# Designing a nanobody against a HIT-like protein

The target is the HIT-like protein CPn_0488/CP_0266/CPj0488/CpB0508 from Chlamydiaceae.

Target sequence: MTVFKQIIDGLIDCEKVFENENFIAIKDRFPQAPVHLLIIPKKPIPRFQDIPGDEMILMAEAGKIVQELAAEFGIADGYRVVINNGAEGGQAVFHLHIHLLGGRPLGAIA

Starting nanobody, numbered sequentially along its chain: DVQLQESGGGLVQAGGSLRLSCAASGSVLSFNVMGWWRQAPGKEREFVARIDKSGETFLADSVKGRFTISIDSAENTLALQMNRLKPEDTAVYYCFALLNSRYWGQGTQVTVSS

Folding the sequences together gives this model.
């Protein structure tokens, strides 16, 4: 059981900045930018590569949430969306999550 | 189940002021975030302002310096004070609150005449 599943199940208190039927969003505990949010599906999908084809519509919903949070956090004019897939892609928690980063000029992709 | 009801909309001349209120069926102190979005005719919805549980506020650039968002815990309402109104502020204003989901009000019309 990952820390994200514990937050979703209410086992750990964490201040959410968004929630609906399928998603939560929280601030990253170790922000890499002035705005660093995590958009997290409630369904415990381990990696982006593991999304079933018939559930890929979740990514369209996540995109809408990114746009809304970017507006609400004042970064709509410049942000980066990152999904790390697997350990070599930098994924440390194996519950799918989308990084939303902004609030300063961002550096190189890799 | 959270119900939100906006009030305070209406017609006002440019340069005037309005105060919108959003009454909640649950305690406003229990919500992680409350705020306002607006939608003008023929346009997509636009973020206006938010306030979180810690009292931290953020306002969109288009209203910064003119609008103030606050919570009145005694009246159990969210408020939006709108000063120096412009015709561009004409829209339906929707209150939202976050608890176990995002909840939305019905909207209140604000019309700013020249």
């Amino acid at each position: 059981m990952t820390v994200f599943k514990q937050i979703i199940d209410g086992l750990i208190d964490c201040e959410k900045v968004f929630e609906n039927e399928n998603f939560i969003a929280i601030k990253d505990r170790f922000p890499q930018a002035p705005v660093h949010l995590l958009i997290i599906p409630k369904k415990p999908i381990p990696r982006f590569q593991d999304i079933p084809g018939d559930e890929m519509i979740l990514m369209a919903e996540a995109g809408k949430i990114v746009q809304e949070l970017a507006a609400e956090f004042g970064i709509a004019d410049g942000y980066r969306v990152v999904i790390n897939n697997g350990a070599e892609g930098g994924q440390a928690v194996f519950h799918l999550h989308i990084h939303l980063l902004g609030g300063r000029p961002l550096g190189a992709i890799a | 189940d959270v119900q939100l009801q906006e009030s305070g909309g209406g017609l006002v001349q440019a340069g005037g002021s309005l105060r919108l209120s959003c009454a909640a069926s649950g305690s406003v102190l229990s919500f992680n975030v409350m705020g306002w979005w607006r939608q003008a005719p023929g346009k997509e919805r636009e973020f206006v302002a938010r306030i979180d549980k810690s009292g931290e506020t953020f306002l969109a650039d288009s209203v910064k310096g003119r609008f103030t968002i606050s919570i009145d815990s005694a009246e159990n309402t969210l408020a939006l004070q709108m000063n120096r109104l412009k015709p561009e502020d004409t829209a339906v204003y929707y209150c939202f609150a976050l608890l176990n989901s995002r909840y939305w009000g019905q909207g209140t019309q604000v019309t700013v005449s020249s």

Every structure and every change in binding described here comes from computation, not from experiment.

## CDR3 and CDR2 at the target's strand and helix

What happens when the binder takes F96H, N100Y and S101W in CDR3, where F96 grazes target E72, N100 grazes target E19, and S101 lies lightly against target E19 and N20?

The variant is a far poorer predicted binder, and it cannot be placed on the target reliably. Even light contacts may belong to sensitive positions, though no single mutation can be blamed. The starting design remains the running best.

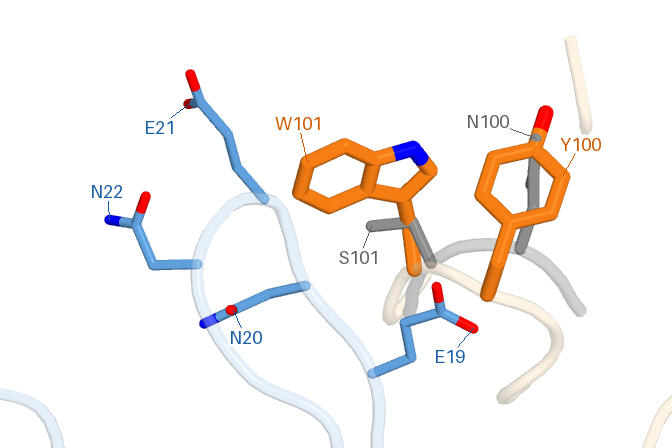
S101W and N100Y, overlaid on the earlier pose near target E19, N20 and E21, with old side chains gray, new ones orange and target residues blue. In every panel, a dashed line is a polar contact in that particular model; the text counts only contacts that most of the models share.

Binder R50 hydrogen-bonds to the backbone of target E72 and rests against target E72 and F73. Binder F58 covers target E72, F73 and G74, while binder L99 brushes target E19. How do R50W, F58W and L99V fare?

They make a much poorer predicted binder with no dependable binding mode. Losing a positive charge beside a glutamate could be costly, as could fitting two tryptophans against the same helix end.

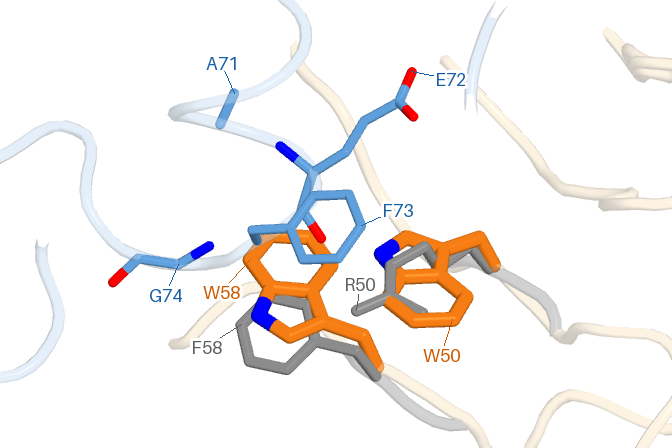
R50W and F58W, overlaid on the earlier pose beside target E72, F73 and G74.

What about V33Y, E56Y and F58L? Binder V33 skims target K16 and V17, binder E56 just reaches target K27, and binder F58 lies over target E72 to G74.

Predicted binding is far poorer, and the variant's position is uncertain. Leucine may be a poor substitute for a flat ring at the helix end, but either tyrosine could also be responsible.

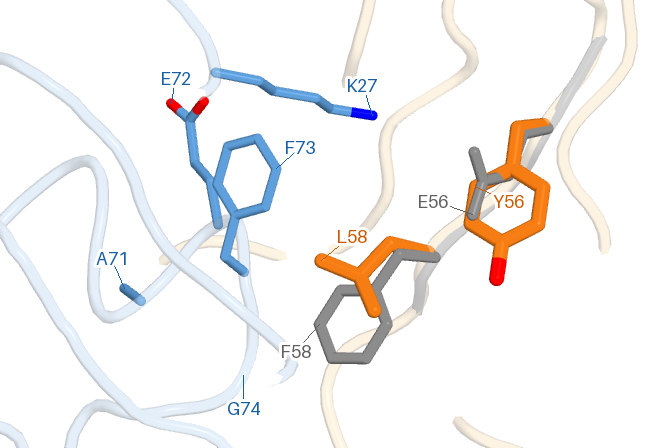
F58L and E56Y, superimposed on the earlier pose with target K27 and A71 to G74.

## CDR1 and its neighboring loops along the strand

Suppose the binder takes L29S, V33F and L99R. Its L29 has no lasting target contact, its V33 grazes target K16 and V17, and its L99 grazes target E19. Which way does the prediction move?

This is a much poorer predicted binder, with no trustworthy complex to inspect. Arginine near target E19 looks complementary, but any benefit evidently falls short in this combination.

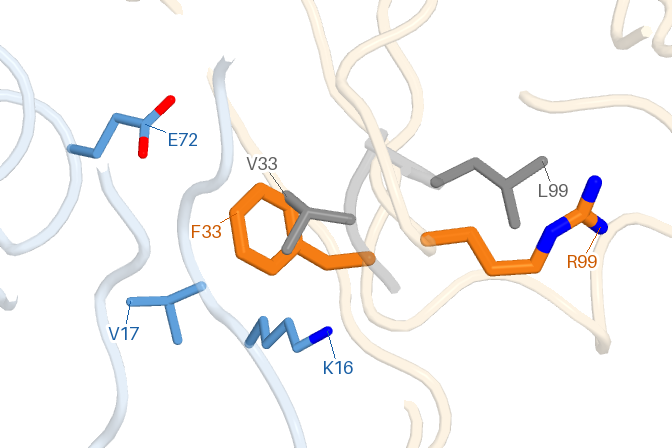
V33F and L99R with target K16, V17 and E72.

How does the binder respond to V33W, R50V and E56Q, which alter its light contacts with target K16, V17 and K27 and replace the arginine bonded to the backbone of target E72?

It becomes a far poorer predicted binder and finds no convincing placement. Tyrosine, phenylalanine and tryptophan at binder position 33 have each accompanied a large loss. Aromatic rings may suit that site badly, though none is tested alone.

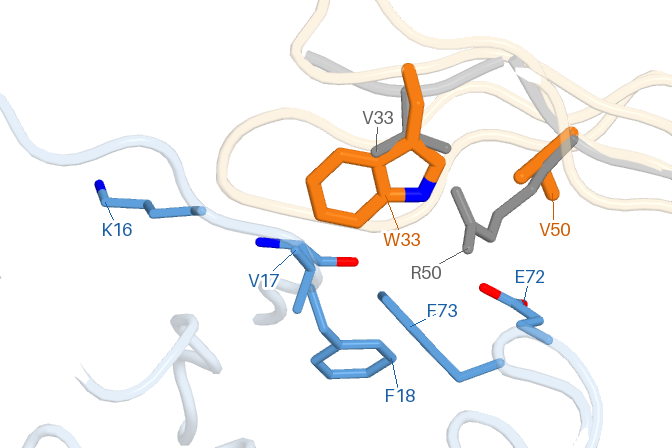
V33W and R50V, laid over the earlier pose near target K16, V17, E72 and F73.

Binder L98 lies along target K16 to E19. Binder R102 rests on target F18, shares a backbone hydrogen bond with target E19 and forms a salt bridge with target E72, whose backbone binder R50 holds. What follows from R50L, L98F and R102S?

The result is a much poorer predicted binder whose contacts cannot be read with confidence. Removing two positive charges from a surface facing several glutamates is a plausible cause, and the larger ring at binder position 98 may add to it.

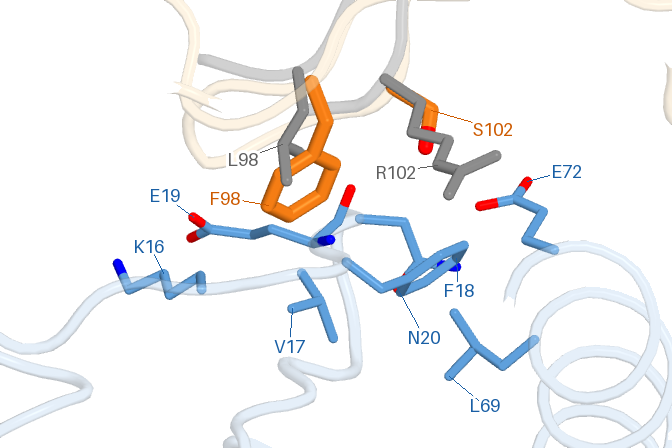
L98F and R102S, overlaid on the earlier pose with target K16 to N20 and E72.

## Light contacts around target E15, K16 and E72

Binder N32 sits at the fringe of target E15 and K16, binder F96 brushes target E72, and binder S101 brushes target E19 and N20. What do N32S, F96W and S101G do?

They give a far poorer predicted binder with no settled orientation. Tryptophan might crowd the base of CDR3 and glycine might loosen the loop, but no contacts are available to confirm either idea.

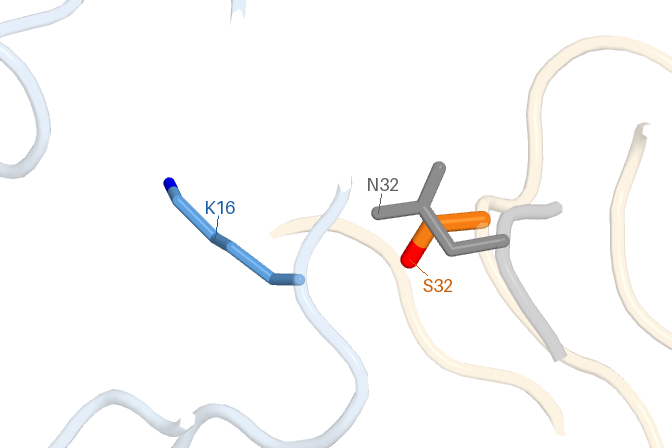
N32S beside target K16.

And what if the mutations are N32R and F96H, replacing the same light contacts with target E15 and K16 and with target E72?

Again the variant is a much poorer predicted binder, without a reliable complex. Both variants carrying F96H fare badly, which casts suspicion on histidine there without clearing the accompanying mutations.

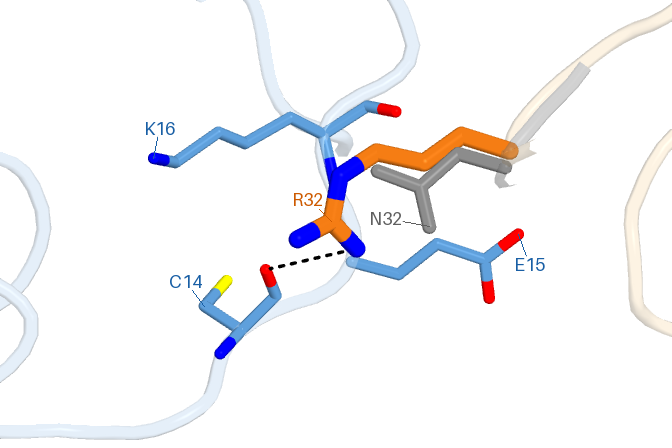
N32R near target C14, E15 and K16.

Binder D52 sits near target E15, bringing two negative charges together. What comes of D52V alongside F96V and L99I, whose original residues only skim target E72 and E19, respectively?

A far poorer predicted binder emerges, its placement unresolved. Any relief of charge repulsion seems outweighed, perhaps because the ring of binder F96 supports the nanobody's own structure. The running best is still the starting design.

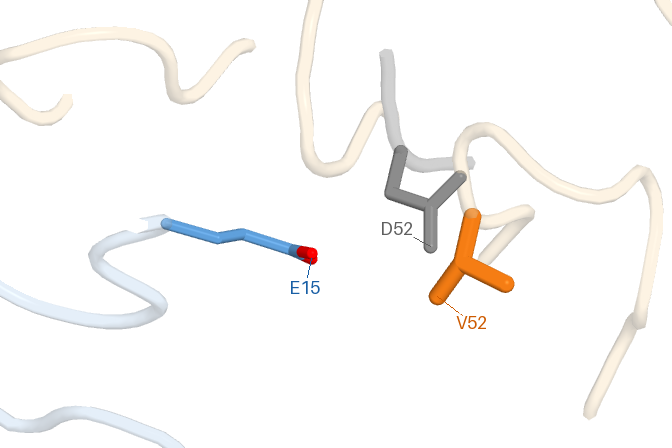
D52V beside target E15.

## The helix end and the patch around target N20

How do F58Y and S101N fare, given that binder F58 covers target E72, F73 and G74 and binder S101 only grazes target E19 and N20?

This variant is a better predicted binder, and both mutations pass into the running best. Binder N101 now nestles against target N20, while binder Y58 rests on target F73 alone. Binder R50 trades its hydrogen bond to the backbone of target E72 for a salt bridge with that residue and a hydrogen bond to the backbone of target V17. Asparagine's longer polar side chain may help, as may the rearranged arginine, but the effects cannot be separated.

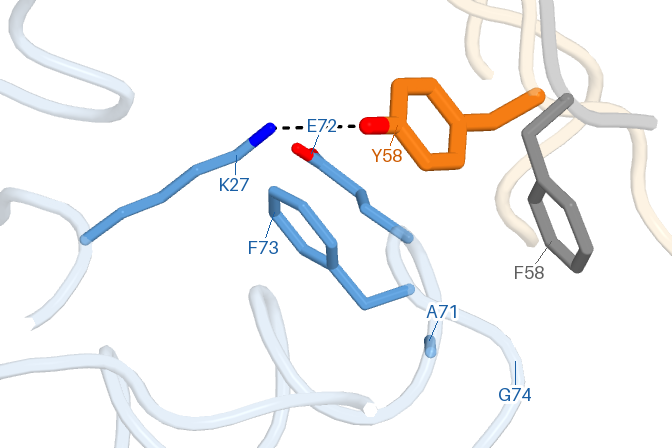
F58Y with target K27 and A71 to G74.

Starting from this running best, what happens with N32S and N101A, where binder N32 brushes target E15 and K16 and binder N101 leans on target N20?

The variant is a far poorer predicted binder. Binder S32 gains a hydrogen bond to the backbone of target K16, but binder A101 merely grazes target E19, and binder D61 comes near the like-charged target D77. The lost packing and added repulsion may outweigh the new bond.

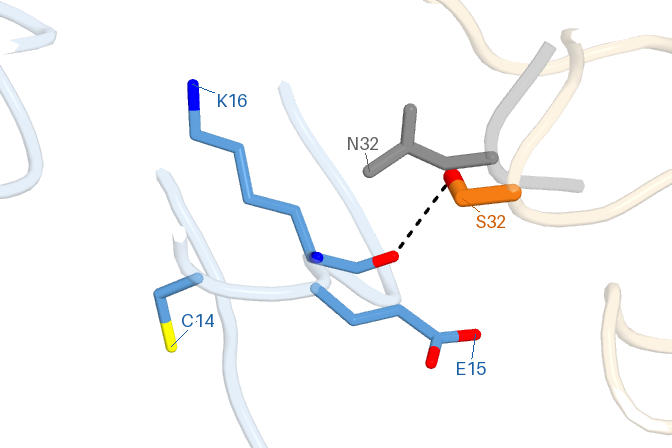
N32S with target C14, E15 and K16.

What about N32Y, L98Y and N101Q? These change the binder's light contact with target E15 and K16, its leucine along the strand around target F18, and its asparagine against target N20.

Predicted binding is much poorer, with no clear docking arrangement, so the running best stands. Both aromatic replacements of binder L98 have accompanied large losses, suggesting that the strand prefers leucine's shape, though the other mutations may contribute.

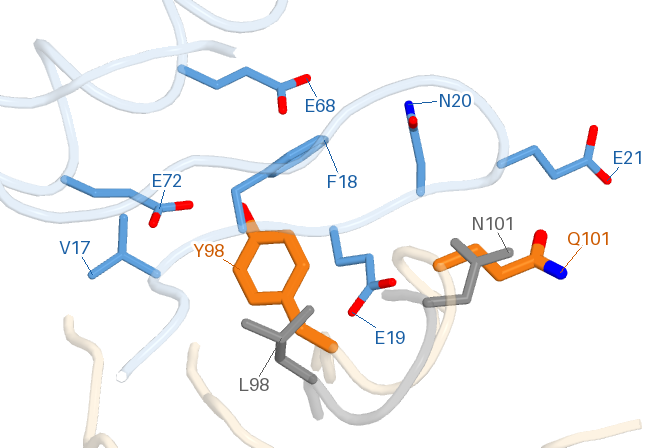
L98Y and N101Q near target V17 to E21, E68 and E72.

## The acidic helix face and the adjoining strand

Binder V33 skims target K16 and V17, binder F96 skims target E72, and binder N100 lies loosely by target E19, N20 and K42. Where do V33R, F96Y and N100D lead?

They yield a better predicted binder, which becomes the running best. Binder R33 hydrogen-bonds to the backbone of target V17, lies against target V17 and F73, and forms a salt bridge with target E72. Binder Y96 also hydrogen-bonds to that glutamate, while binder D100 stays peripheral.

Binder R50 returns to the backbone of target E72, giving up its salt bridge and its contacts with target V17 and F73, and binder Y58 spreads onto target E72 and G74. Binder R33 is a likely contributor, since a flexible, positive side chain can link the strand to the acidic helix as an aromatic ring cannot. Its effect is not isolated, however.

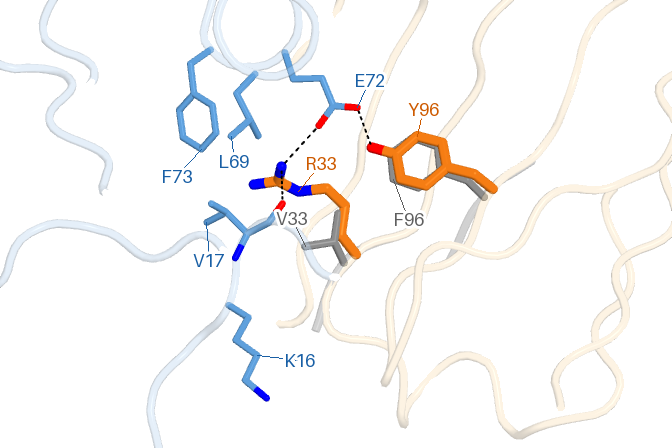
V33R and F96Y with target K16, V17, E72 and F73.

Binder Y58 now covers target E72 to G74, and binder Y96 bonds to target E72. Binder R102 rests on target F18, pairs backbones with target E19 and at this stage forms its salt bridge with target E68. What is the effect of Y58F, Y96F and R102K?

The variant is a better predicted binder, and all three mutations carry forward. Binder K102 keeps the arginine's contacts, presses against target E68 and forms salt bridges with both target E68 and E72. Binder F58 covers the same patch as the tyrosine, binder F96 loses the hydrogen bond, and framework W37 gains contact with target A71. Lysine may fit better between the two glutamates, and neither tyrosine hydroxyl appears essential.

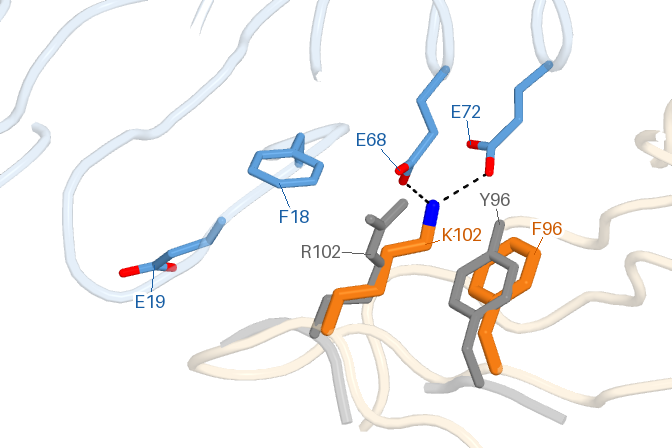
R102K and Y96F with target F18, E19, E68 and E72.

How do D52N, L98F and K102W compare? Binder D52 is near target E15, binder L98 lies along target V17 to E19, and binder K102 links target F18 and E19 with target E68 and E72.

They produce a far poorer predicted binder that cannot be positioned with confidence. Tryptophan cannot make lysine's salt bridges, which may explain the loss, along with another ring at binder position 98.

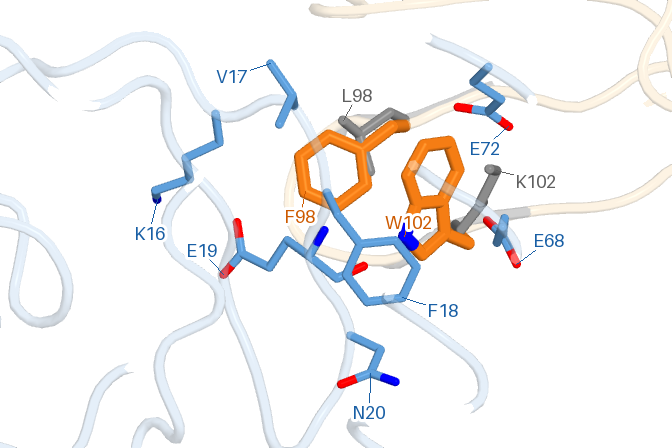
K102W and L98F, superimposed on the earlier pose near target V17 to E19, E68 and E72.

What happens with R50M, L98I and D100Y? Binder R50 holds the backbone of target E72 and touches target F73, binder L98 lines target V17 to E19, and binder D100 grazes target E19, N20 and K42.

This is a much poorer predicted binder, lacking a credible bound arrangement, and its mutations are dropped. Methionine cannot donate arginine's side-chain hydrogen bond, and isoleucine branches closer to the backbone than leucine. Either could matter, as could the tyrosine.

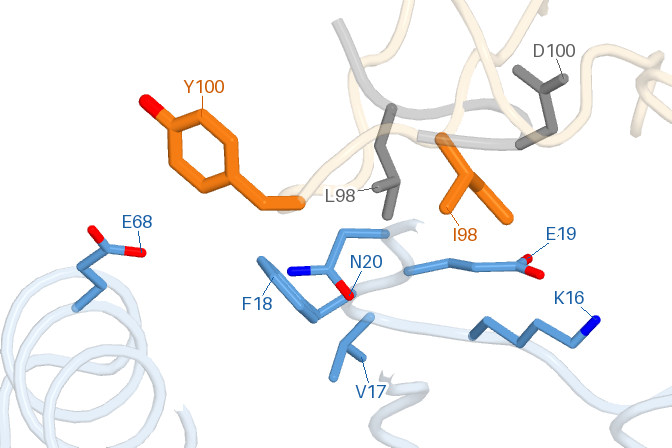
L98I and D100Y, laid over the earlier pose with target K16 to N20 and E68.

## The whole interface

The overall best is the variant made by Y58F, Y96F and R102K, a far better predicted binder than the start. With two positions restored to phenylalanine, its net mutations are V33R, N100D, S101N and R102K.

Final sequence: DVQLQESGGGLVQAGGSLRLSCAASGSVLSFNRMGWWRQAPGKEREFVARIDKSGETFLADSVKGRFTISIDSAENTLALQMNRLKPEDTAVYYCFALLDNKYWGQGTQVTVSS

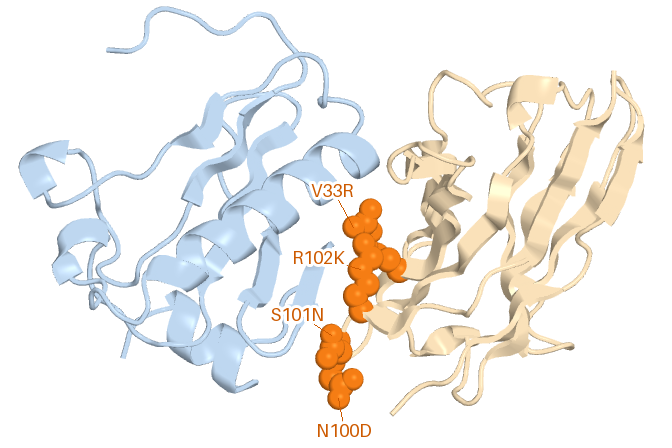
The final complex, with the target pale blue, the binder pale orange and side chains that differ from the start as orange spheres.

The predictions favor a binder that spans the target's V17 to N20 strand and its acidic E68 to F73 helix with long, positive side chains. Arginine at binder position 33 and lysine at 102 each connect the strand to the helix, while arginine at 50 holds the backbone of target E72.

Around these charges, the favored binder keeps leucine at 98 along the strand, asparagine at 101 against target N20, and phenylalanine or tyrosine at 58 and 96. Its framework W37 and F47 lie against the helix, though no variant tests them.

The predictions disfavor variants that put aromatic rings at binder positions 33 or 100, remove the positive charge at 50 or 102, or replace binder N32 or L98. Because every variant combines mutations, these are patterns to guide design rather than proven effects of single residues.